Client: The target is a translation initiation factor from Myxococcia.

Target sequence: MADPPSKPGNNPFAKLAALRGSLPLGEPKGPAAQAPVEPVDPVAALLSRKVVVRRERKGRGGKTVTVVQWPDGAEAAALDALARELRKGLGTAAQREETSIAVQGDIADRVAAWLAGRGAARIVRGD

Starting minibinder sequence: SFEIPGKFKNVEEAVDFLKEVIKEILEENPEDTWKDVLMYDEELADKIDEIREKNGFTNEQIADIYDILFDEAQ

Here is the predicted structure of the unmutated complex.
Amino acid sequence: MADPPSKPGNNPFAKLAALRGSLPLGEPKGPAAQAPVEPVDPVAALLSRKVVVRRERKGRGGKTVTVVQWPDGAEAAALDALARELRKGLGTAAQREETSIAVQGDIADRVAAWLAGRGAARIVRGD
Amino acid sequence: SFEIPGKFKNVEEAVDFLKEVIKEILEENPEDTWKDVLMYDEELADKIDEIREKNGFTNEQIADIYDILFDEAQ
């Protein structure tokens, strides 16, 4: 075995394939995969950012709708996923529009409360 | 003018009916898009509410309806 520098009781072996069969605990998970955690819940990542909830008049007749906006930008797939969650949580229409989500109705208080319960860290009212 | 036919067997039947309603609204409002109708049209919103009441659909089932209809717009 060509491991002369090994100290007693110890270790660099733990980093190698030895991690396979004798995988100790406390080792970093093999991949430095720390990076790709986001795919688990992209909505949670989106809600860790500042989000603005405001009202807006849209459509024929100038109906009031609630707009949820990310001033620092947001990924389209994450916005689409959150829009689907809002539909389920509120039972109303919700749809991504560039870097925001439009929610049917004048319900900014309900939307802000829903987002807070979902884990939004920084909700700012922009109305 | 399109009447809601009693109860639907499932969410998919309600979606098929609502697609026809949306098409009729778009014929009457040619400047609107499918998404505009879904988000902002009061007649469609009222019909979806009526369907919910007549069929006892849950919020999750209504969300499934919206999911399918918005996917059509994409």

Consultant: All the structures and binding effects here come from computation, not from measurement.

Client: Does changing the binder's Y to S at position 40 cost us any binding?

Consultant: Yes, predicted binding weakens. In the starting design, our first baseline, Y40 in helix 2 lies against the target's K58, G59 and V65 and hydrogen-bonds to its E97. Serine is probably too short to fill that space, though this design has no reliable bound structure to check.

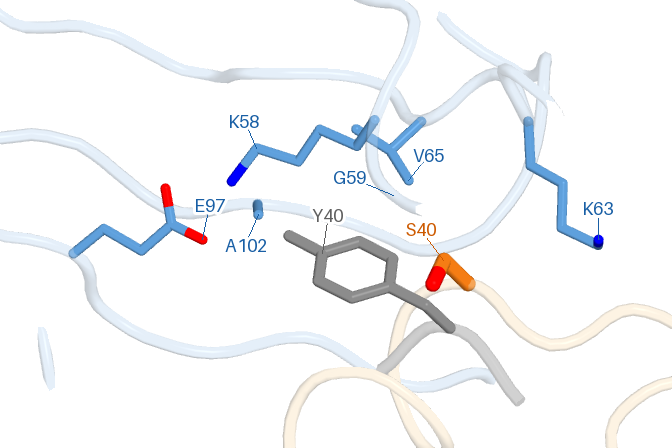
Y to S at position 40 near target K58, V65 and E97, with the old side chain gray, the new one orange and target residues blue. Here and below, any dashes link polar atoms that lie close in one sampled model; the text goes by what most predictions agree on, which may be fewer bonds.

Client: With Y to R at position 40, does binding go down?

Consultant: Yes, it is predicted to go down. Arginine has the length but lacks the ring, and its positive charge may be unwelcome beside the target's K58. That is an inference, since the binder's placement is uncertain.

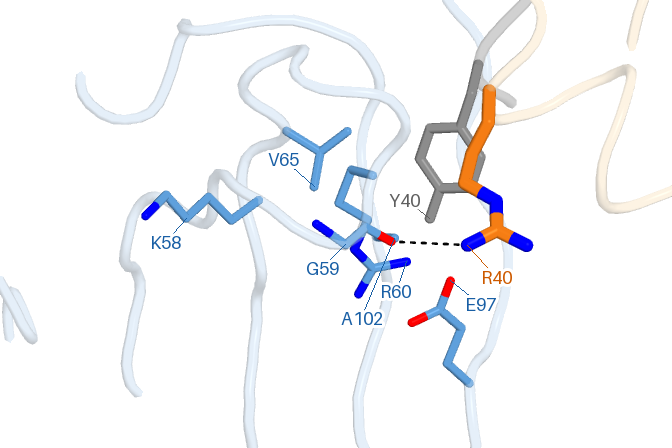
Y to R at position 40, with target K58, R60, V65 and E97.

Client: What is the expected outcome of Y to F at position 40?

Consultant: Probably diminished binding. The ring still meets the target's K58, G59 and V65, but without the hydroxyl the bond to E97 disappears. Elsewhere, binder M39 loses its backbone hydrogen bond to target Q104, and binder K35 and D67 no longer rest on target Q95 and R84. The hydroxyl seems useful in this setting, and Y40 stays.

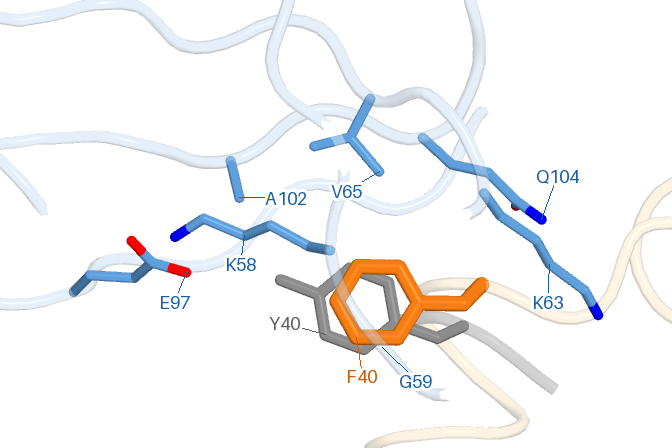
Y to F at position 40, with target K58, G59, V65 and E97.

Client: Is there a binding cost to A to W at position 63?

Consultant: Yes, a large predicted loss, so the baseline stands. The binder's small A63, in helix 4, sits against the target's R87 and K88. No dependable pose emerges with tryptophan, whose bulk plausibly keeps the helix from settling there.

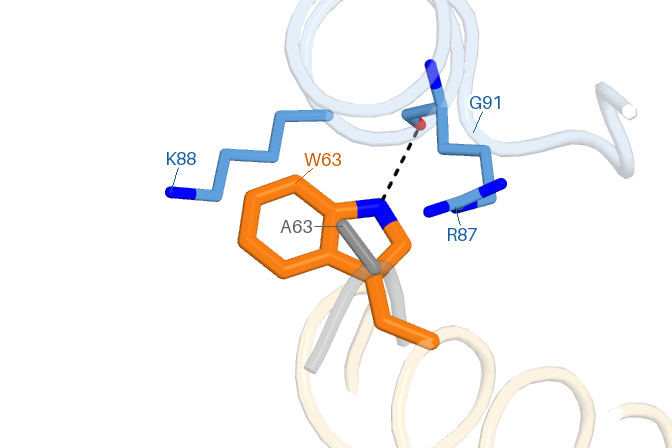
A to W at position 63, with target R87, K88 and G91.

Client: After F to Y at position 70, does binding drop?

Consultant: No, predicted binding rises greatly, and this becomes the baseline. F70, in helix 4, covers the target's R87, A93, A94 and Q95. Tyrosine keeps most of that packing and adds a hydrogen bond to Q95. The new bond likely explains the gain, which comes even though binder K35 and D67 lose their packing against target Q95 and R84.

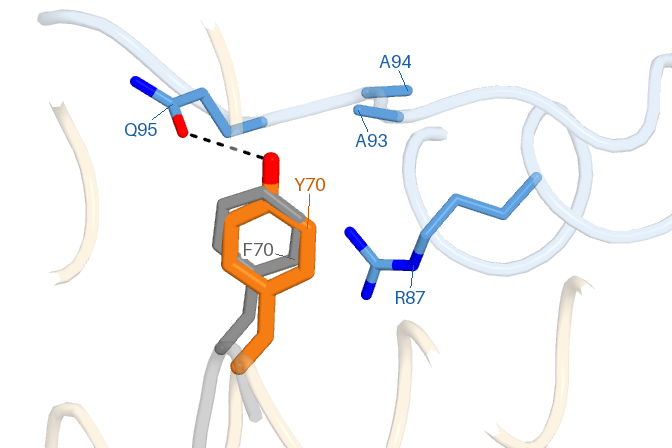
F to Y at position 70, with target R87, A93, A94 and Q95.

Client: What should we expect from D to N at position 32 together with A to K at position 63?

Consultant: Probably much weaker binding, so neither is kept. Asparagine removes the charge behind the salt bridge from binder loop residue D32 to target R60, while lysine brings length and positive charge next to target R87 and K88. Either could hurt, and this design neither separates them nor gives a trustworthy pose.

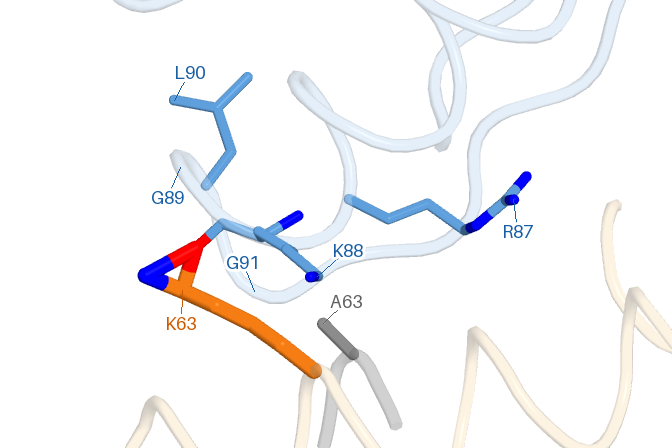
A to K at position 63, with target R87, K88 and G89.

Client: Does V to P at position 11 cost us anything?

Consultant: No, it gains predicted binding and joins the baseline. Neither residue, in helix 1, makes lasting contact with the target, so the contacts do not explain the gain.

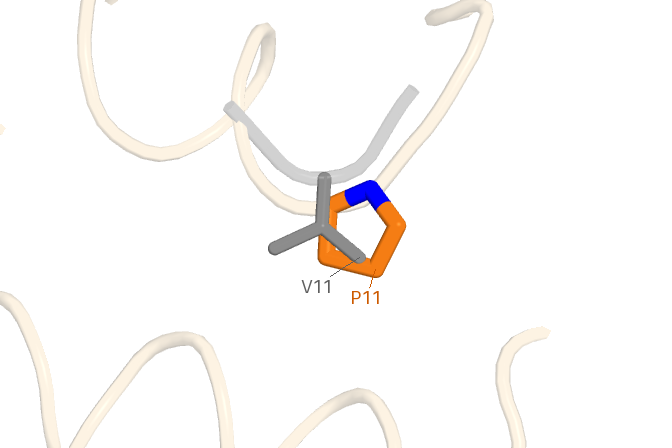
V to P at position 11, with no target residue near enough to draw.

Client: With E to D at position 42 and A to G at position 63, does binding fall?

Consultant: No, it is predicted to go up instead, and both changes carry forward. In helix 3, the shorter D42 preserves the packing and salt bridge with target K63. The binder's G63 only grazes target R87 and K88, where alanine rests against them, but its neighbors engage. Binder E60 gains a backbone-to-backbone hydrogen bond with target K88, binder D64 forms a salt bridge to that lysine, and binder D67 meets target R84 again. Removing the methyl may let helix 4 sit closer, although neither change can take the credit alone.

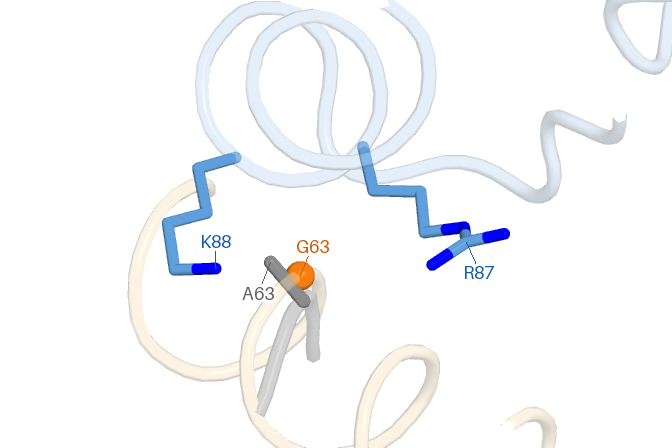
A to G at position 63, with target R87 and K88.

Client: What is the likely effect of I to V at position 48?

Consultant: Probably unchanged binding, so I48 stays. This helix 3 position has no stable target contact with either side chain. Hydrogen bonds from the binder's M39 backbone and Y66 to target Q104 drop out, at no evident cost.

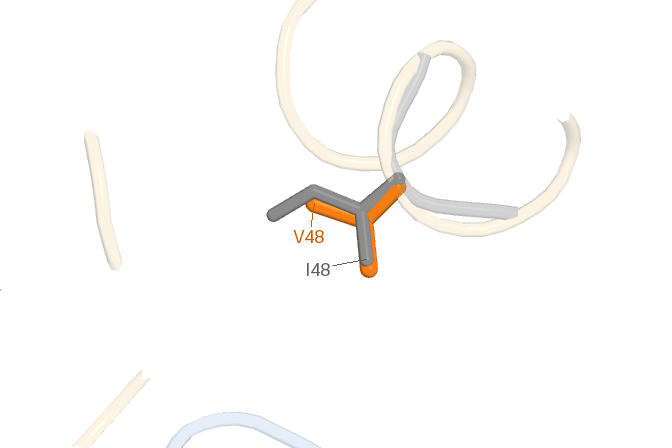
I to V at position 48, with no target residue within drawing range.

Client: Do we lose binding with D to E at position 16?

Consultant: No, predicted binding holds, and the baseline is unaltered. The change keeps the negative charge at a helix 1 position where neither acid engages the target.

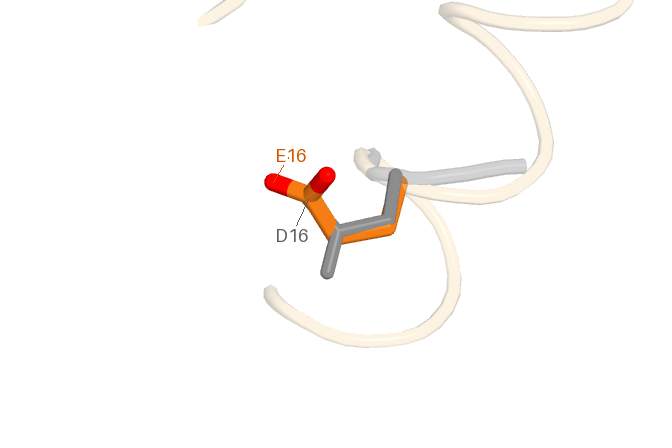
D to E at position 16, with no target residue close enough to show.

Client: Does binding go down after I to V at position 62?

Consultant: No, it stays level in the prediction, and I62 remains. Both side chains reach from helix 4 to target G91, so isoleucine's extra carbon appears dispensable. Binder M39 loses its backbone bond to target Q104 without a clear penalty.

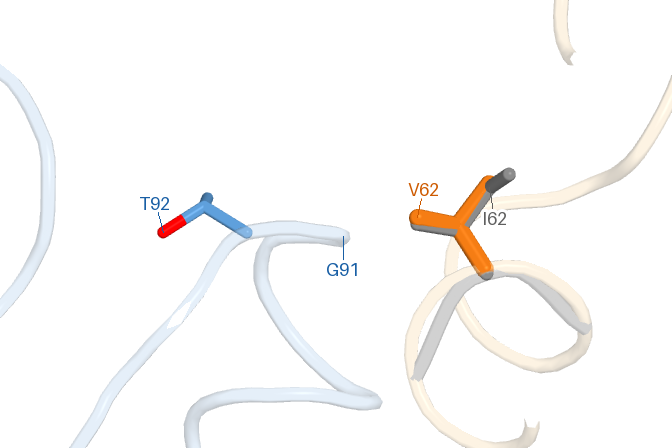
I to V at position 62, with target G91 and T92.

Client: What outcome is expected for A to M at position 45?

Consultant: Probably about the same binding, so it is not adopted. Alanine in helix 3 hardly reaches target Q104, whereas methionine lies against it. An added contact does not necessarily improve a design.

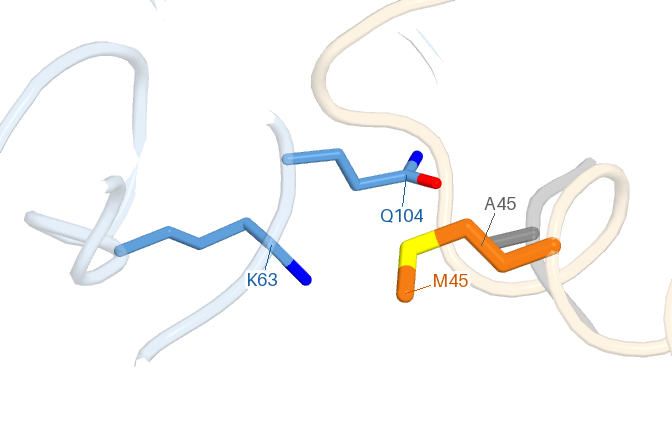
A to M at position 45, with target K63 and Q104.

Client: Do N to L at position 59 and Y to E at position 70 together cost us binding?

Consultant: Yes, modelled binding weakens, and both helix 4 changes are dropped. L59 still touches target L90 and G91 but cannot make asparagine's hydrogen bond to the G89 backbone. E70 retains contact with target R87 and the bond to Q95, yet gives up the ring's packing over A93 and A94. Backbone-involving bonds from binder M39, R52 and E60 to target Q104, G91 and K88 also vanish, while binder K35 gains one to target Q95. Either change could be responsible.

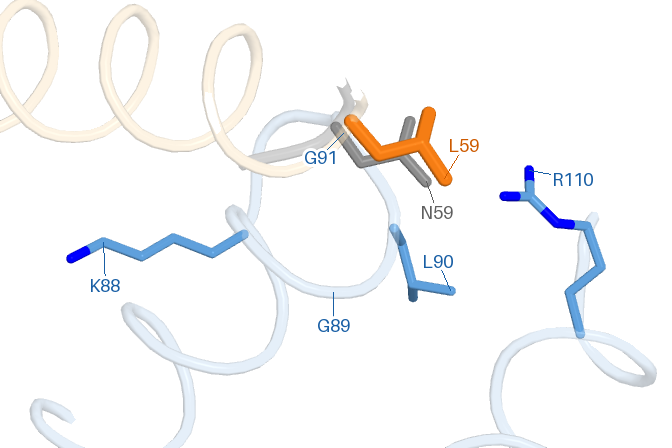
N to L at position 59, with target G89, L90 and G91.

Client: After E to L at position 60, does binding decline?

Consultant: No, it is expected to stay level, and E60 is retained. Leucine in helix 4 still leans on target K88, although the bond between their backbones is lost. Neither that bond nor the acid seems essential.

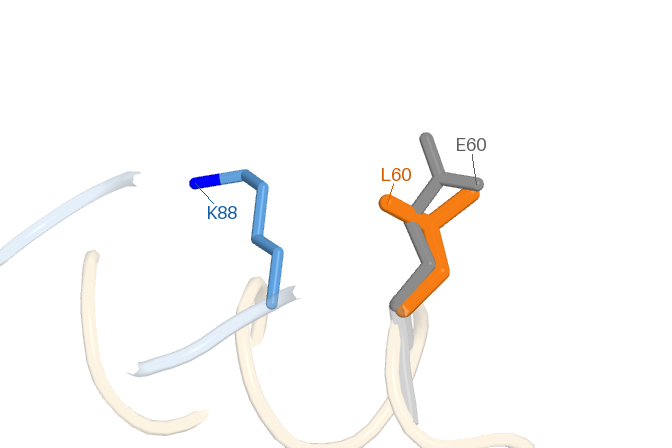
E to L at position 60, with target K88.

Client: What is the expected result of D to E at position 16 plus Y to L at position 40?

Consultant: Probably unchanged binding, leaving the baseline as it is. Binder E16 again has no steady contact. L40 trades tyrosine's packing on target K58, G59 and V65 for packing on target R60 and K63, with a backbone hydrogen bond to the latter. Those contacts may compensate. In this baseline Y40 already lacks its bond to target E97, so there may also be less to lose than in the starting design.

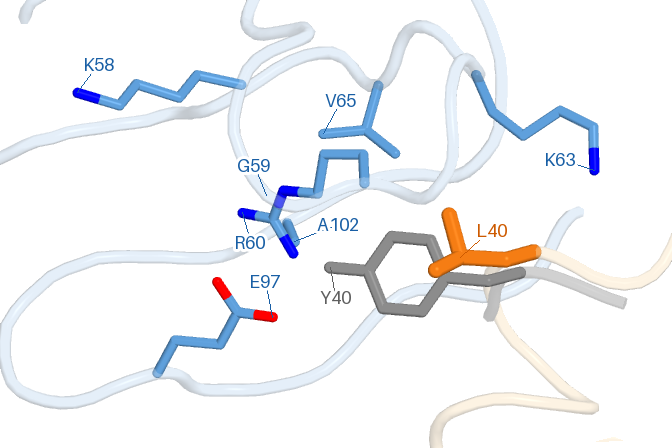
Y to L at position 40, with target K58, G59, R60, K63 and V65.

Client: Is any binding lost with K to L at position 54?

Consultant: No cost is predicted, nor any gain, so K54 stays. Neither lysine nor leucine at this helix 3 position holds a contact with the target.

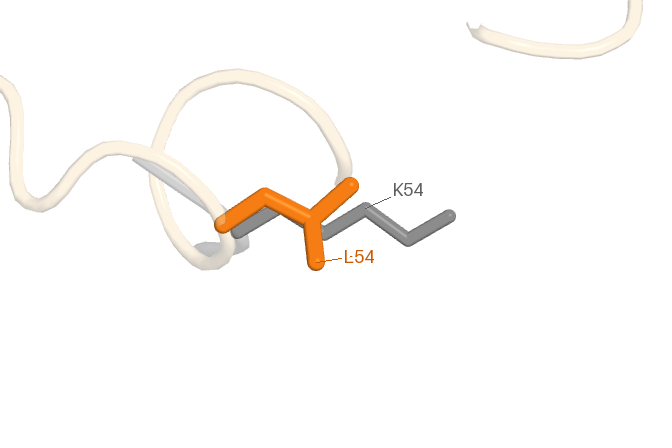
K to L at position 54, with no target residue near enough to appear.

Client: With D to L at position 32, does binding decrease?

Consultant: No, computed binding stays level, and the baseline stands. The loop loses its salt bridge to target R60. Binder M39 and Y40 also slip off target V103 and G59, and binder Y66 loses its bond to target Q104. The salt bridge thus looks dispensable, which points toward lysine at binder position 63 as the likelier problem in the earlier paired design.

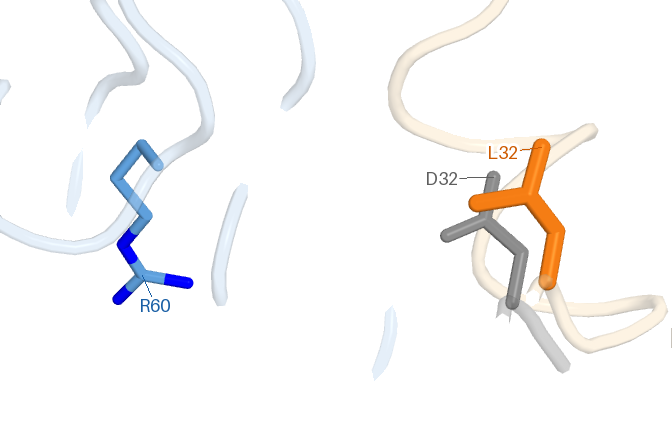
D to L at position 32, with target R60.

Client: What do you expect from D to E at position 32?

Consultant: Probably similar binding, so D32 remains. Despite its matching charge, the longer glutamate only brushes target R60. Binder Y40 and Y70 lose contact with target G59 and A93, and binder R52 loses its bond to the target's G91 backbone. Again the loop's salt bridge appears to matter little.

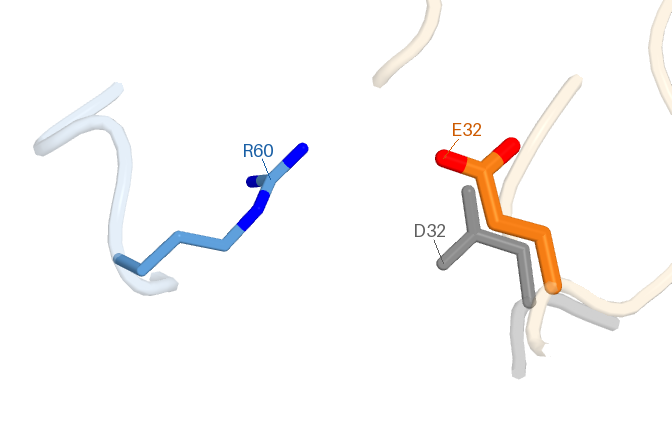
D to E at position 32, with target R60.

Client: Which design comes out best overall?

Consultant: The one carrying V to P at position 11, E to D at position 42, A to G at position 63 and F to Y at position 70. It is predicted to bind far better than the start, with a confidently modelled interface.

Final sequence: SFEIPGKFKNPEEAVDFLKEVIKEILEENPEDTWKDVLMYDDELADKIDEIREKNGFTNEQIGDIYDILYDEAQ

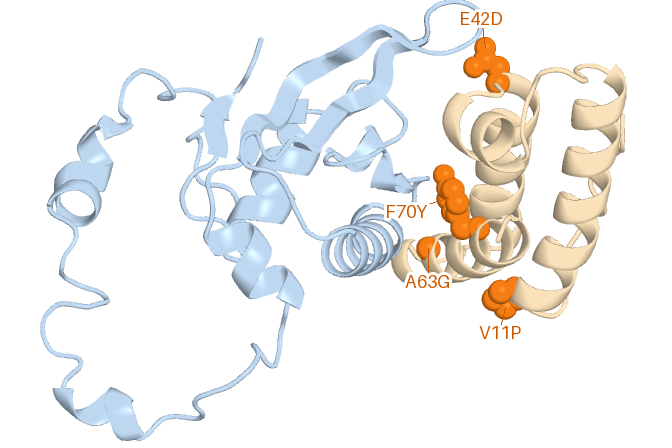
The whole final complex, with the target pale blue, the binder pale orange and side chains that differ from the start as orange spheres.

Client: So what does this target want from a binder?

Consultant: The predictions favor packing across the target's A93, A94 and Q95, with acids facing the surrounding basic residues. The clearest preference is tyrosine at binder position 70, which offers both a ring and a hydrogen bond to target Q95. Binder M39 spans that same patch and target A102 to Q104, binder Y66 lies on target R87, T92 and A93, and binder D64, D67 and D71 pair with the target's R84, R87 and K88 cluster. Those roles rest on modelled contacts alone, since no design varies them.

At binder position 63 the predictions favor a very small residue, with glycine doing best alongside aspartate at 42, which faces target K63. Proline at 11 helps for reasons the contacts do not show. Tyrosine suits position 40, with leucine tolerated in the improved design, and the salt bridge at 32 appears optional. The predictions argue against serine, arginine or phenylalanine at 40, against replacing the binder's N59 and Y70 together with leucine and glutamate, and most strongly against bulk, possibly also positive charge, at 63.